The surface that this minibinder covers is largely one face of a β-sheet, greasy in the middle and ringed by polar and charged residues. It belongs to a YCII-related domain-containing protein from Bacteria, shown here perhaps as a single domain. The binder lays two helices across it. All structures and all outcomes below come from computation, and none has been measured.

Target sequence: MSKRKKRILVLIHPRDPDNPAAGNIALGTPAELIDALARFNTQPDGSPRKALGTAVLHGPGFTVEYASSQDELMQAMVVVNDQDFAWPVLSRMCRTLNWKMQDTESGQVFG

Starting binder sequence: DDDDDDEEFFFLLMAFFVRMQAQGIDLTQEERRELIRYLREFVRDGGYSSPEELYRRFKSYIERRRARQ

Modelled complex:
């Protein structure tokens, strides 16, 4: 029952993937994030934004939560609910968009 | 239990990201790893500091660390 523990990841766009010290650039505006991720089987929740002023995109086996009130997004949160469905999509997404994910358990960056 | 800890951790991390971006603070990969560890340890240990104080302490830590480099 617990073998499908949720994974919490931070979605980022490194300025230079070969130089961790170079920092990040923005993922984009909220509208750009929605449009970019729509190509990877995601769609908006449609639910009202709540306490943090965030919104959620639903993908196969994962969600992406971002601060919808901000002009540009420097990161987003990814929660993986089903790794078997999520990983192929997330892997292709990161490779296609030059995005990386930082694991909140280990601190390692991959993508 | 672990699910409650993950929910609290998620909320704190997201709140930190929102606030840091509003203040023009962009963390490096290493600094983000430190933030993740900081919040994970706080949640694990059952801390009683307010989110505001947690943020102020971490921001001060990052500023001092950057000044030493």
């Amino acid at each position: 029952m617990s073998k499908r523990k949720k994974r919490i990841l931070v979605l980022i766009h490194p300025r230079d993937p070969d130089n961790p010290a170079a920092g990040n650039i923005a993922l984009g505006t909220p509208a750009e994030l929605i449009d970019a991720l729509a190509r990877f089987n995601t769609q908006p929740d449609g639910s009202p934004r709540k306490a943090l002023g965030t919104a959620v995109l639903h993908g196969p086996g994962f969600t992406v939560e971002y601060a919808s009130s901000q002009d540009e997004l420097m990161q987003a949160m990814v929660v993986v609910n089903d790794q078997d469905f999520a990983w192929p999509v997330l892997s292709r997404m990161c490779r296609t968009l030059n995005w990386k994910m930082q694991d909140t358990e280990s601190g390692q960056v991959f993508g | 239990d672990d699910d409650d800890d993950d929910e609290e951790f998620f909320f704190l991390l997201m709140a930190f990201f929102v606030r840091m971006q509003a203040q023009g603070i962009d963390l490096t990969q290493e600094e983000r790893r430190e933030l993740i560890r900081y919040l994970r340890e706080f949640v694990r240990d059952g801390g009683y500091s307010s989110p505001e104080e947690l943020y102020r302490r971490f921001k001060s830590y990052i500023e001092r660390r950057r000044a030493r480099q």

The greasy centre of the target is formed by I8, V10, L52, A67, M77 and V79. Around it lie K6, E65, Q70, Q102, T104 and E105. In the starting model, helix 1 of the binder turns F9, F10, F11, L13, M14 and F17 toward the centre, while Q21 reaches the Q70–M74 loop. Helix 2 contributes Q29, R32, R33, I36 and R40, which run along the Q102–G107 edge. This starting design is the first template, and a mutant replaces it only when predicted to be better.

The first mutant is R40Y, on helix 2. R40 hydrogen-bonds to the side chain and backbone of the target's T104 and forms a salt bridge with its E105. The modelled interaction gets much weaker, and the template stays. Y40 only grazes E105, and its neutral ring cannot replace the lost salt bridge, which may be part of the cost.

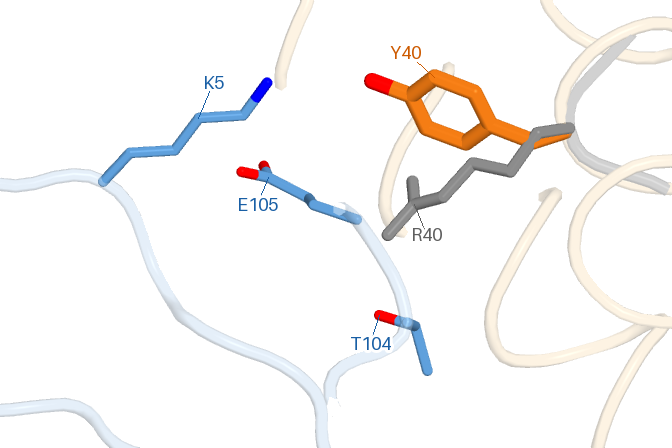
Close-up of R40Y, with the old side chain in gray, the new one in orange and the target's K5, T104 and E105 in blue. Each close-up shows one of several predicted models, with close polar atoms joined by dashes; only those that persist from model to model count as bonds in the text.

The next mutant joins two helix 1 mutations, F17L/V18Y. F17 lies against the target's V10, Q75 and M77, whereas V18 makes only slight contact with L52, A67 and Q70. The pair underperforms the template in silico and is dropped. L17 gives up M77, while Y18 gains fuller contact with A67 and Q70. The added contact evidently does not pay, perhaps because a bulky ring is awkward at this spot.

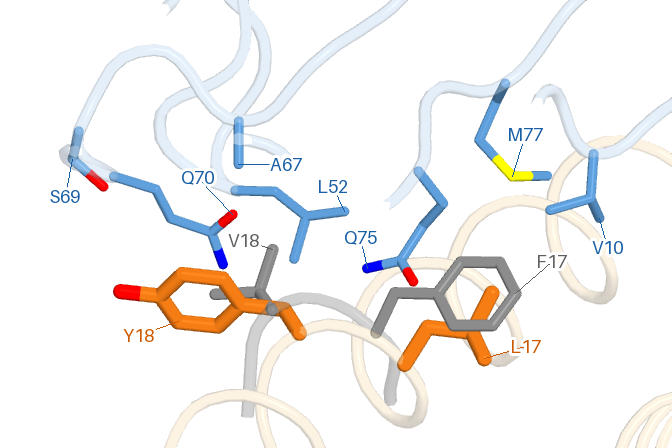
Close-up of F17L/V18Y, with the target's V10, L52, A67, S69, Q70, Q75 and M77.

A22L/I36G changes both helices. A22, near the end of helix 1, lightly touches the target's Q70; I36, on helix 2, covers Q102 and T104. Predicted affinity decreases sharply, and the template is kept. Neither new residue is placed with confidence. Glycine has no side chain to cover the target and loosens helices, a likely contributor, though the pair does not separate the two effects.

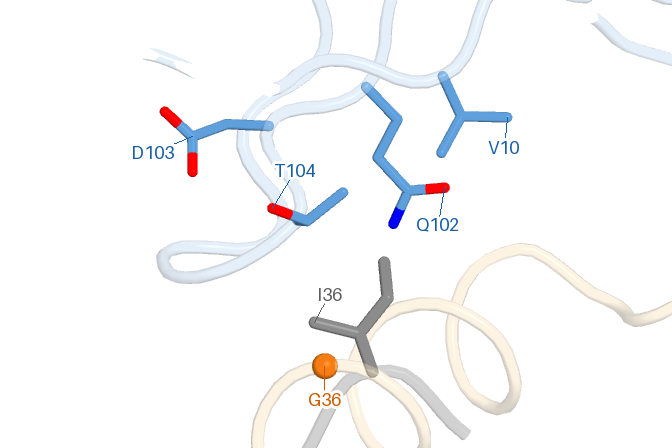
Close-up of I36G, with the target's V10, Q102, D103 and T104.

L13K puts a charge on helix 1 where L13 rests against the target's M77. The mutation is predicted to be strongly damaging, so L13 remains. The model gives K13 no reliable position. The likely reason is that lysine's charge is costly to bury beside a greasy methionine.

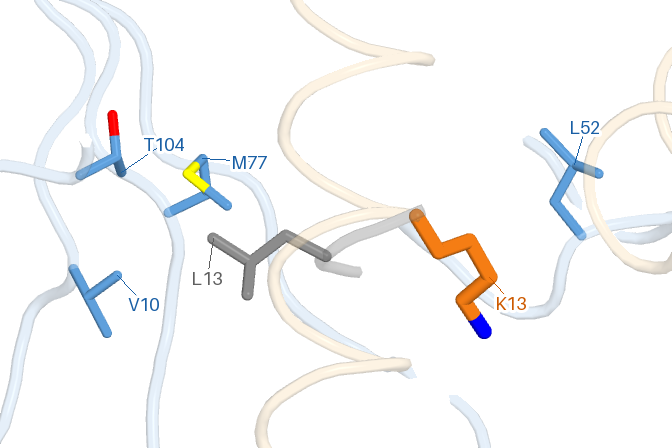
Close-up of L13K, with the target's V10, L52, M77 and T104.

In F17E/R33L, one mutation falls on each helix. F17 covers the target's V10, Q75 and M77; R33 touches G107 and hydrogen-bonds to its backbone. The double mutant falls far behind the template in silico and is set aside. Its interface is not confidently modelled. An acid facing V10 and M77 is a plausible cause, but the share owed to R33L is unknown.

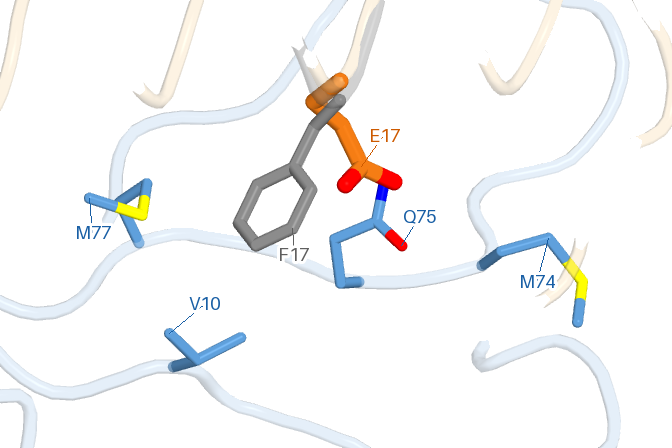
Close-up of F17E, laid onto the earlier design's pose, with the target's V10, M74, Q75 and M77.

V18N/R32H pairs a lightly engaged helix 1 position with a busy one on helix 2: R32 lies along the target's V10, I12 and Q102 and hydrogen-bonds to Q102. The modelled interaction becomes much weaker, leaving the template unchanged. Neither replacement has a dependable position. Histidine is shorter than arginine and may not span the same residues, although V18N could also contribute.

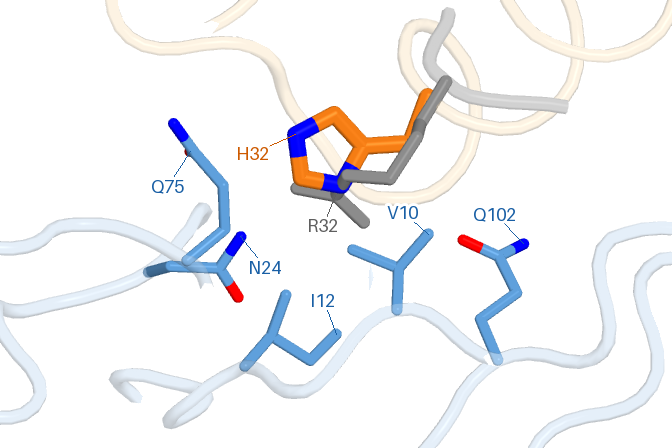
Close-up of R32H, with the target's V10, I12, N24, Q75 and Q102.

F17L now appears alone, replacing the ring that meets the target's V10, Q75 and M77. It is predicted to be tolerated, with affinity essentially unchanged, and the template is retained. L17 keeps only the contact with Q75, yet it is still greasy, which may be enough here. The comparison also suggests that V18Y brought the penalty when the two were joined.

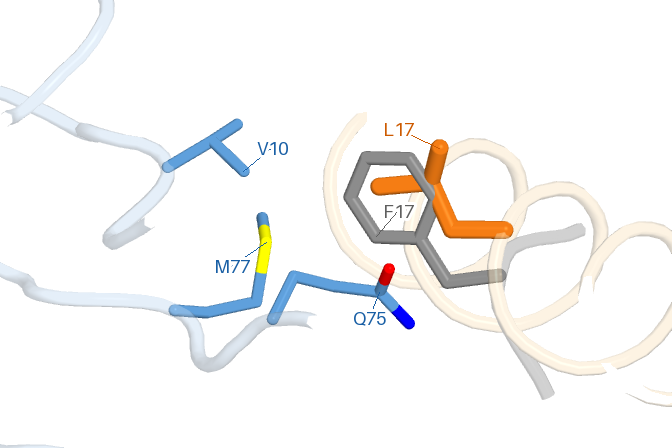
Close-up of F17L, with the target's V10, Q75 and M77.

F10R/V18Y returns to that tyrosine and adds a charge at F10, which covers the target's I8, E65, M77 and V79. The result is predicted to be severely damaging, and the template holds. R10 still covers I8, M77 and V79 and even forms a salt bridge with E65, but the binder's M14 loses L52, T54 and A67. V18Y is a likely contributor, given its earlier cost; the effect of F10R remains unresolved.

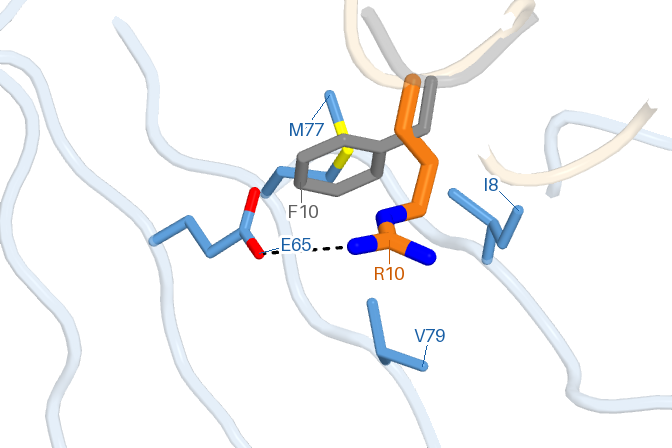
Close-up of F10R, with the target's I8, E65, M77 and V79.

D26W/I36P alters the loop between the helices as well as helix 2. D26 sits at the margin of the target's N24 and M74, while I36 covers Q102 and T104. In silico the mutant does far worse than the template, which goes forward unaltered. No trustworthy contacts are modelled for either residue. Proline commonly disrupts the middle of a helix, so I36P is a reasonable suspect, without clearing D26W.

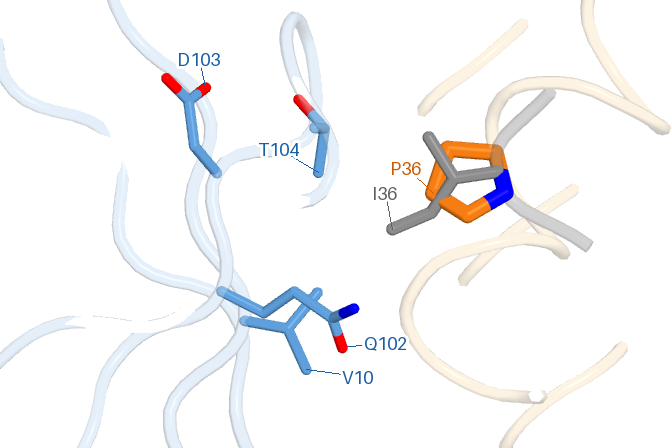
Close-up of I36P, laid onto the earlier design's pose, with the target's V10, Q102, D103 and T104.

L13F/R32W enlarges the residue beside the target's M77 and replaces the arginine that serves V10, I12 and Q102. Predicted affinity drops heavily, and both original residues stay. The new side chains have no confident placement. Tryptophan lacks arginine's charge and much of its capacity for hydrogen bonding, which may matter at Q102, but L13F may be equally at fault.

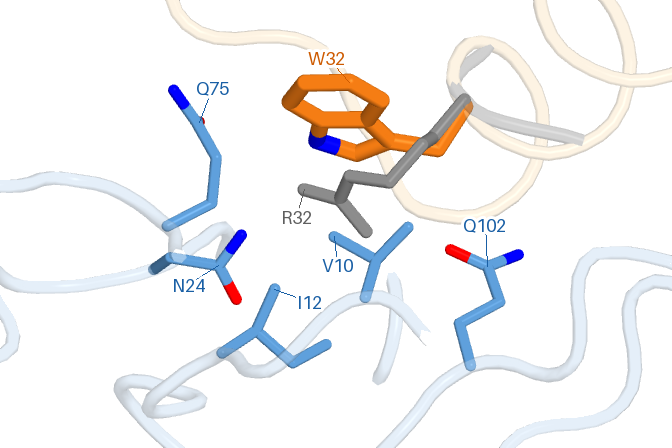
Close-up of R32W, laid onto the earlier design's pose, with the target's V10, I12, N24, Q75 and Q102.

Q21T/A22Y acts at the end of helix 1. Q21 contacts the target's Q70 and M74 and hydrogen-bonds to the backbone of E72 and M74; A22 just reaches Q70. The modelled interaction weakens greatly, so the template persists. Neither new residue is confidently located. Threonine is shorter than glutamine and may miss those partners, while the bulk of Y22 is another possible problem.

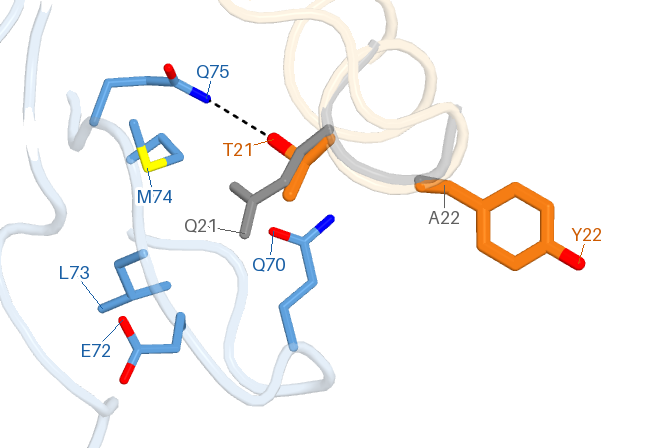
Close-up of Q21T/A22Y, with the target's Q70, E72, L73, M74 and Q75.

F17M swaps the phenylalanine for a flexible greasy residue opposite the target's V10, Q75 and M77. The mutation is predicted to be highly damaging and is not adopted. Yet M17 meets the same three residues. Elsewhere, the binder's R32 loses I12 and R40 loses its packing against T104, but these changes do not clearly explain so large a drop.

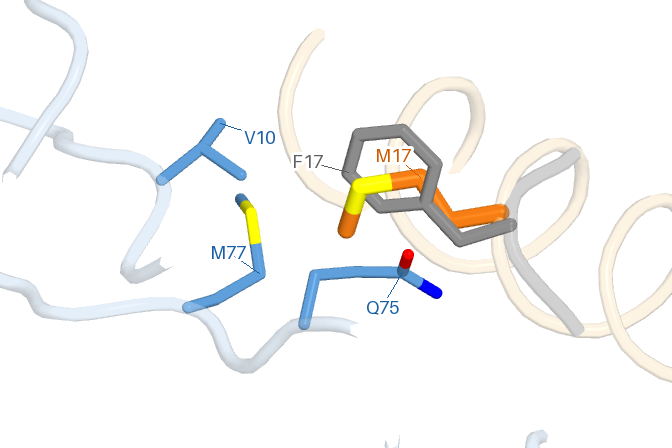
Close-up of F17M, with the target's V10, Q75 and M77.

Q21N/R33A trims one polar residue on each helix. Q21 works on the target's Q70 and M74 and the backbone of E72 and M74, while R33 hydrogen-bonds to the backbone of G107. The mutant outperforms the template in silico and becomes the new template. N21 hydrogen-bonds to Q70, A33 scarcely meets Q102, and the binder's D26 now lies against M74. The shorter amide still suits a polar partner, but the gain cannot be assigned to either mutation.

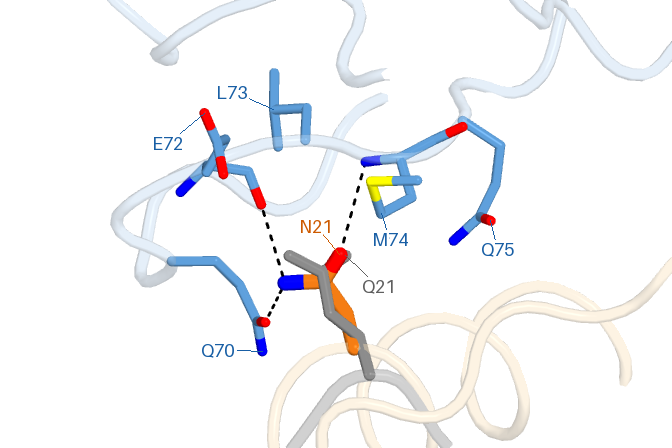
Close-up of Q21N, with the target's Q70, E72, L73, M74 and Q75.

On this template, F10K replaces the ring resting on the target's I8, E65, M77 and V79. It is predicted to be advantageous and is carried forward. K10 keeps I8 and M77 but comes near K6, a like charge. The binder's D26 and the backbone of its L27 gain hydrogen bonds to N24, while M14 loses L52 and A67 and F17 loses M77. These mixed changes leave the improvement largely unexplained.

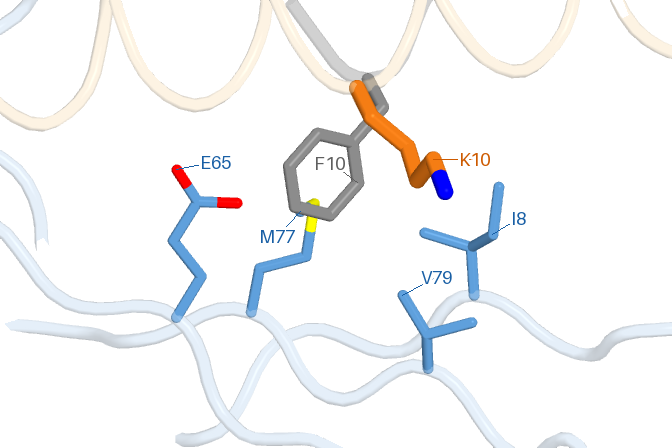
Close-up of F10K, with the target's I8, E65, M77 and V79.

D6R reverses a charge near the start of helix 1, where D6 touches the target's I8. The mutant is predicted to bind less well than the template, which therefore stays. R6 retains I8 but also leans on K6, and the binder's R40 loses its hydrogen bond to the T104 backbone. Bringing one positive charge against another is a likely part of the penalty.

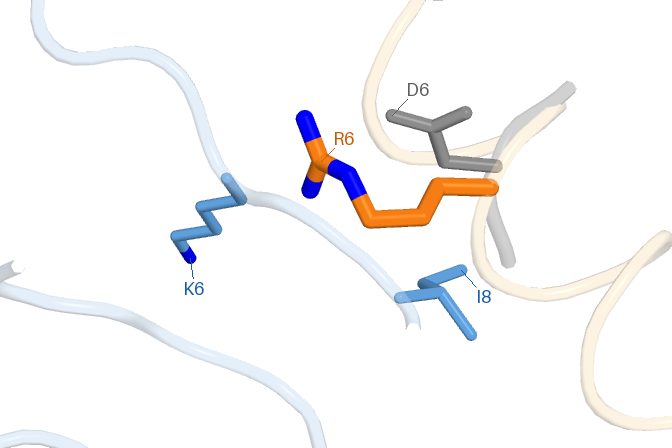
Close-up of D6R, with the target's K6 and I8.

A22K/I36F changes a helix 1 residue whose backbone hydrogen-bonds to the target's Q70 and a helix 2 residue that covers T104. The modelled interaction gets stronger, and the double mutant becomes the template. K22 makes little contact with Q70, whereas F36 spreads over V10, Q102, D103 and T104. The binder's K10 also gains a salt bridge with E65. The larger aromatic surface of F36 probably helps, though A22K is not tested separately.

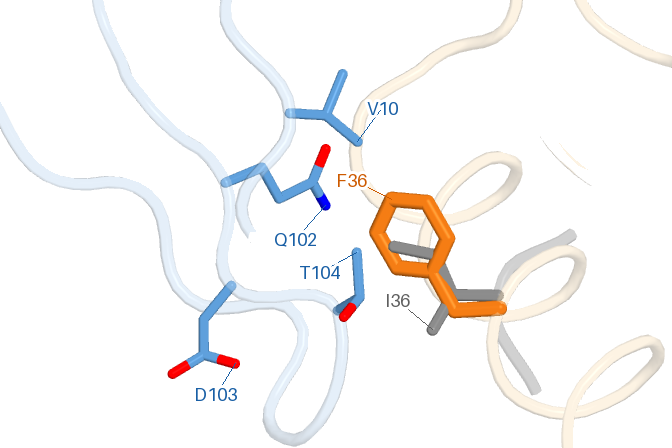
Close-up of I36F, with the target's V10, Q102, D103 and T104.

F17Y/R40Q adds a hydroxyl at F17, which now meets the target's V10 and Q75, and removes the charge at R40, which binds T104 and E105. Predicted affinity falls steeply, and the template remains. Y17 keeps both contacts; Q40 keeps the hydrogen bond to the T104 backbone but, being neutral, loses the salt bridge with E105. That loss may contribute, but the pair leaves the cause open.

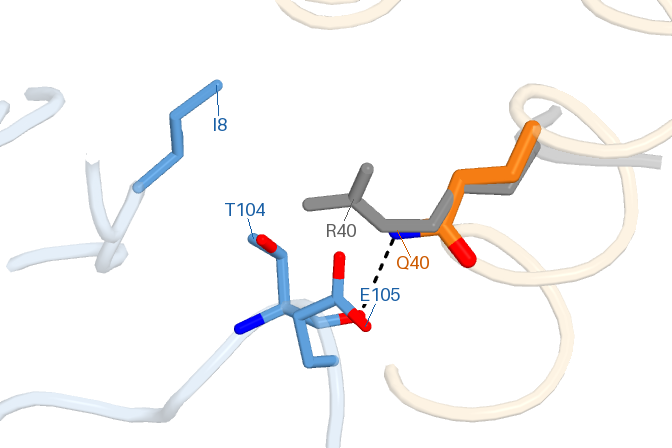
Close-up of R40Q, with the target's I8, T104 and E105.

R40H tests the same helix 2 position alone, replacing the arginine that engages the target's T104 and E105. In the model it performs on a par with the template, which is left as it was. H40 also holds the T104 backbone hydrogen bond while losing the E105 salt bridge. That remaining bond may be enough to compensate, and the salt bridge alone does not seem decisive.

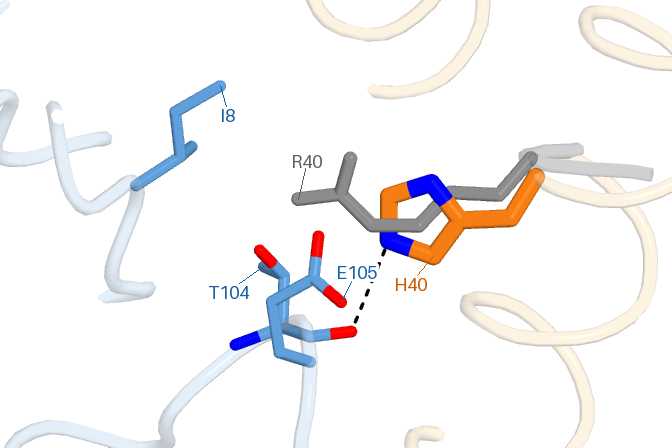
Close-up of R40H, with the target's I8, T104 and E105.

D6K/F17L places a positive charge at the start of helix 1, where D6 touches the target's I8, and shortens F17, which covers V10 and Q75. The pair is predicted to be neutral and does not displace the template. K6 of the binder forms a salt bridge with the target's E105 and hydrogen-bonds to the backbone of the target's K6, but the binder's K10 loses its salt bridge with E65. These opposite charge effects may roughly cancel.

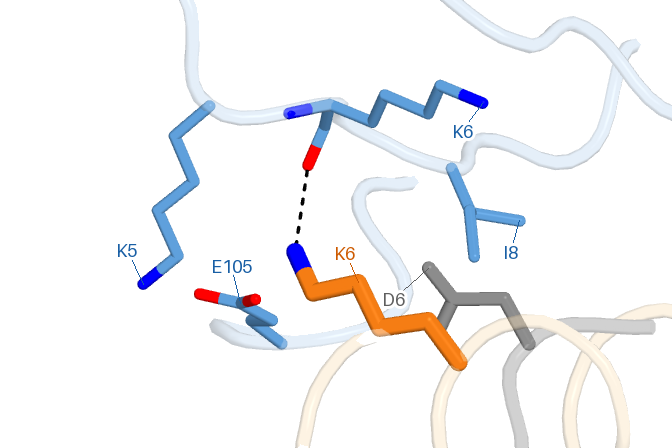
Close-up of D6K, with the target's K5, K6, I8 and E105.

The best design overall is therefore the template carrying F10K, Q21N, A22K, R33A and I36F, predicted to be far better than the starting design.

Final binder sequence: DDDDDDEEFKFLLMAFFVRMNKQGIDLTQEERAELFRYLREFVRDGGYSSPEELYRRFKSYIERRRARQ

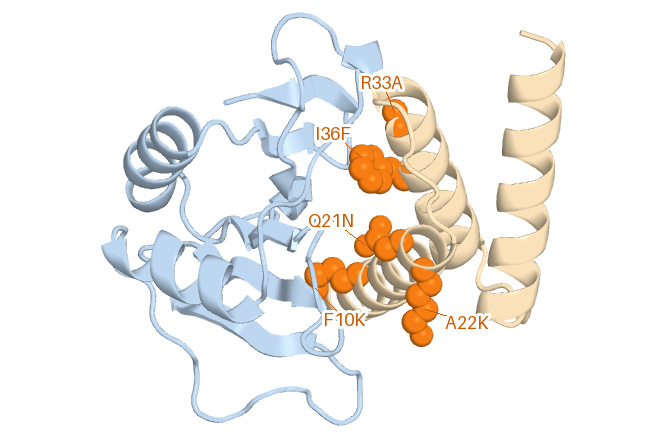
The whole final complex, with the target in pale blue, the binder in pale orange and the side chains that differ from the start as orange spheres.

For this target, the predictions favor a greasy helix 1 over the sheet. L13 should stay greasy beside M77: lysine is costly there, and phenylalanine fails in company with R32W. Position 17 accepts phenylalanine or leucine; methionine is poor for reasons the contacts do not show, and glutamate and tyrosine appear only in failing pairs. Position 10, at the edge near E65, favors lysine over phenylalanine, while arginine is unresolved. V18 is best left small, since tyrosine seems to carry a cost.

On helix 2, position 36 favors a broad aromatic against V10 and the Q102–T104 stretch, with the caveat that I36F arrived alongside A22K; glycine and proline appear only in strongly weakened pairs. R32 is worth keeping for Q102, although neither replacement was tested alone. Position 40 should hold T104: arginine does so and adds a salt bridge with E105, histidine is tolerated, and tyrosine is poor. Near the Q70 loop, asparagine at 21 is compatible with improvement, as is alanine at 33, but their separate effects are unknown. At position 6, aspartate is preferred to arginine, which crowds the target's K6. Above all, the predictions advise against placing charge beside M77 or assuming that more contacts mean tighter binding.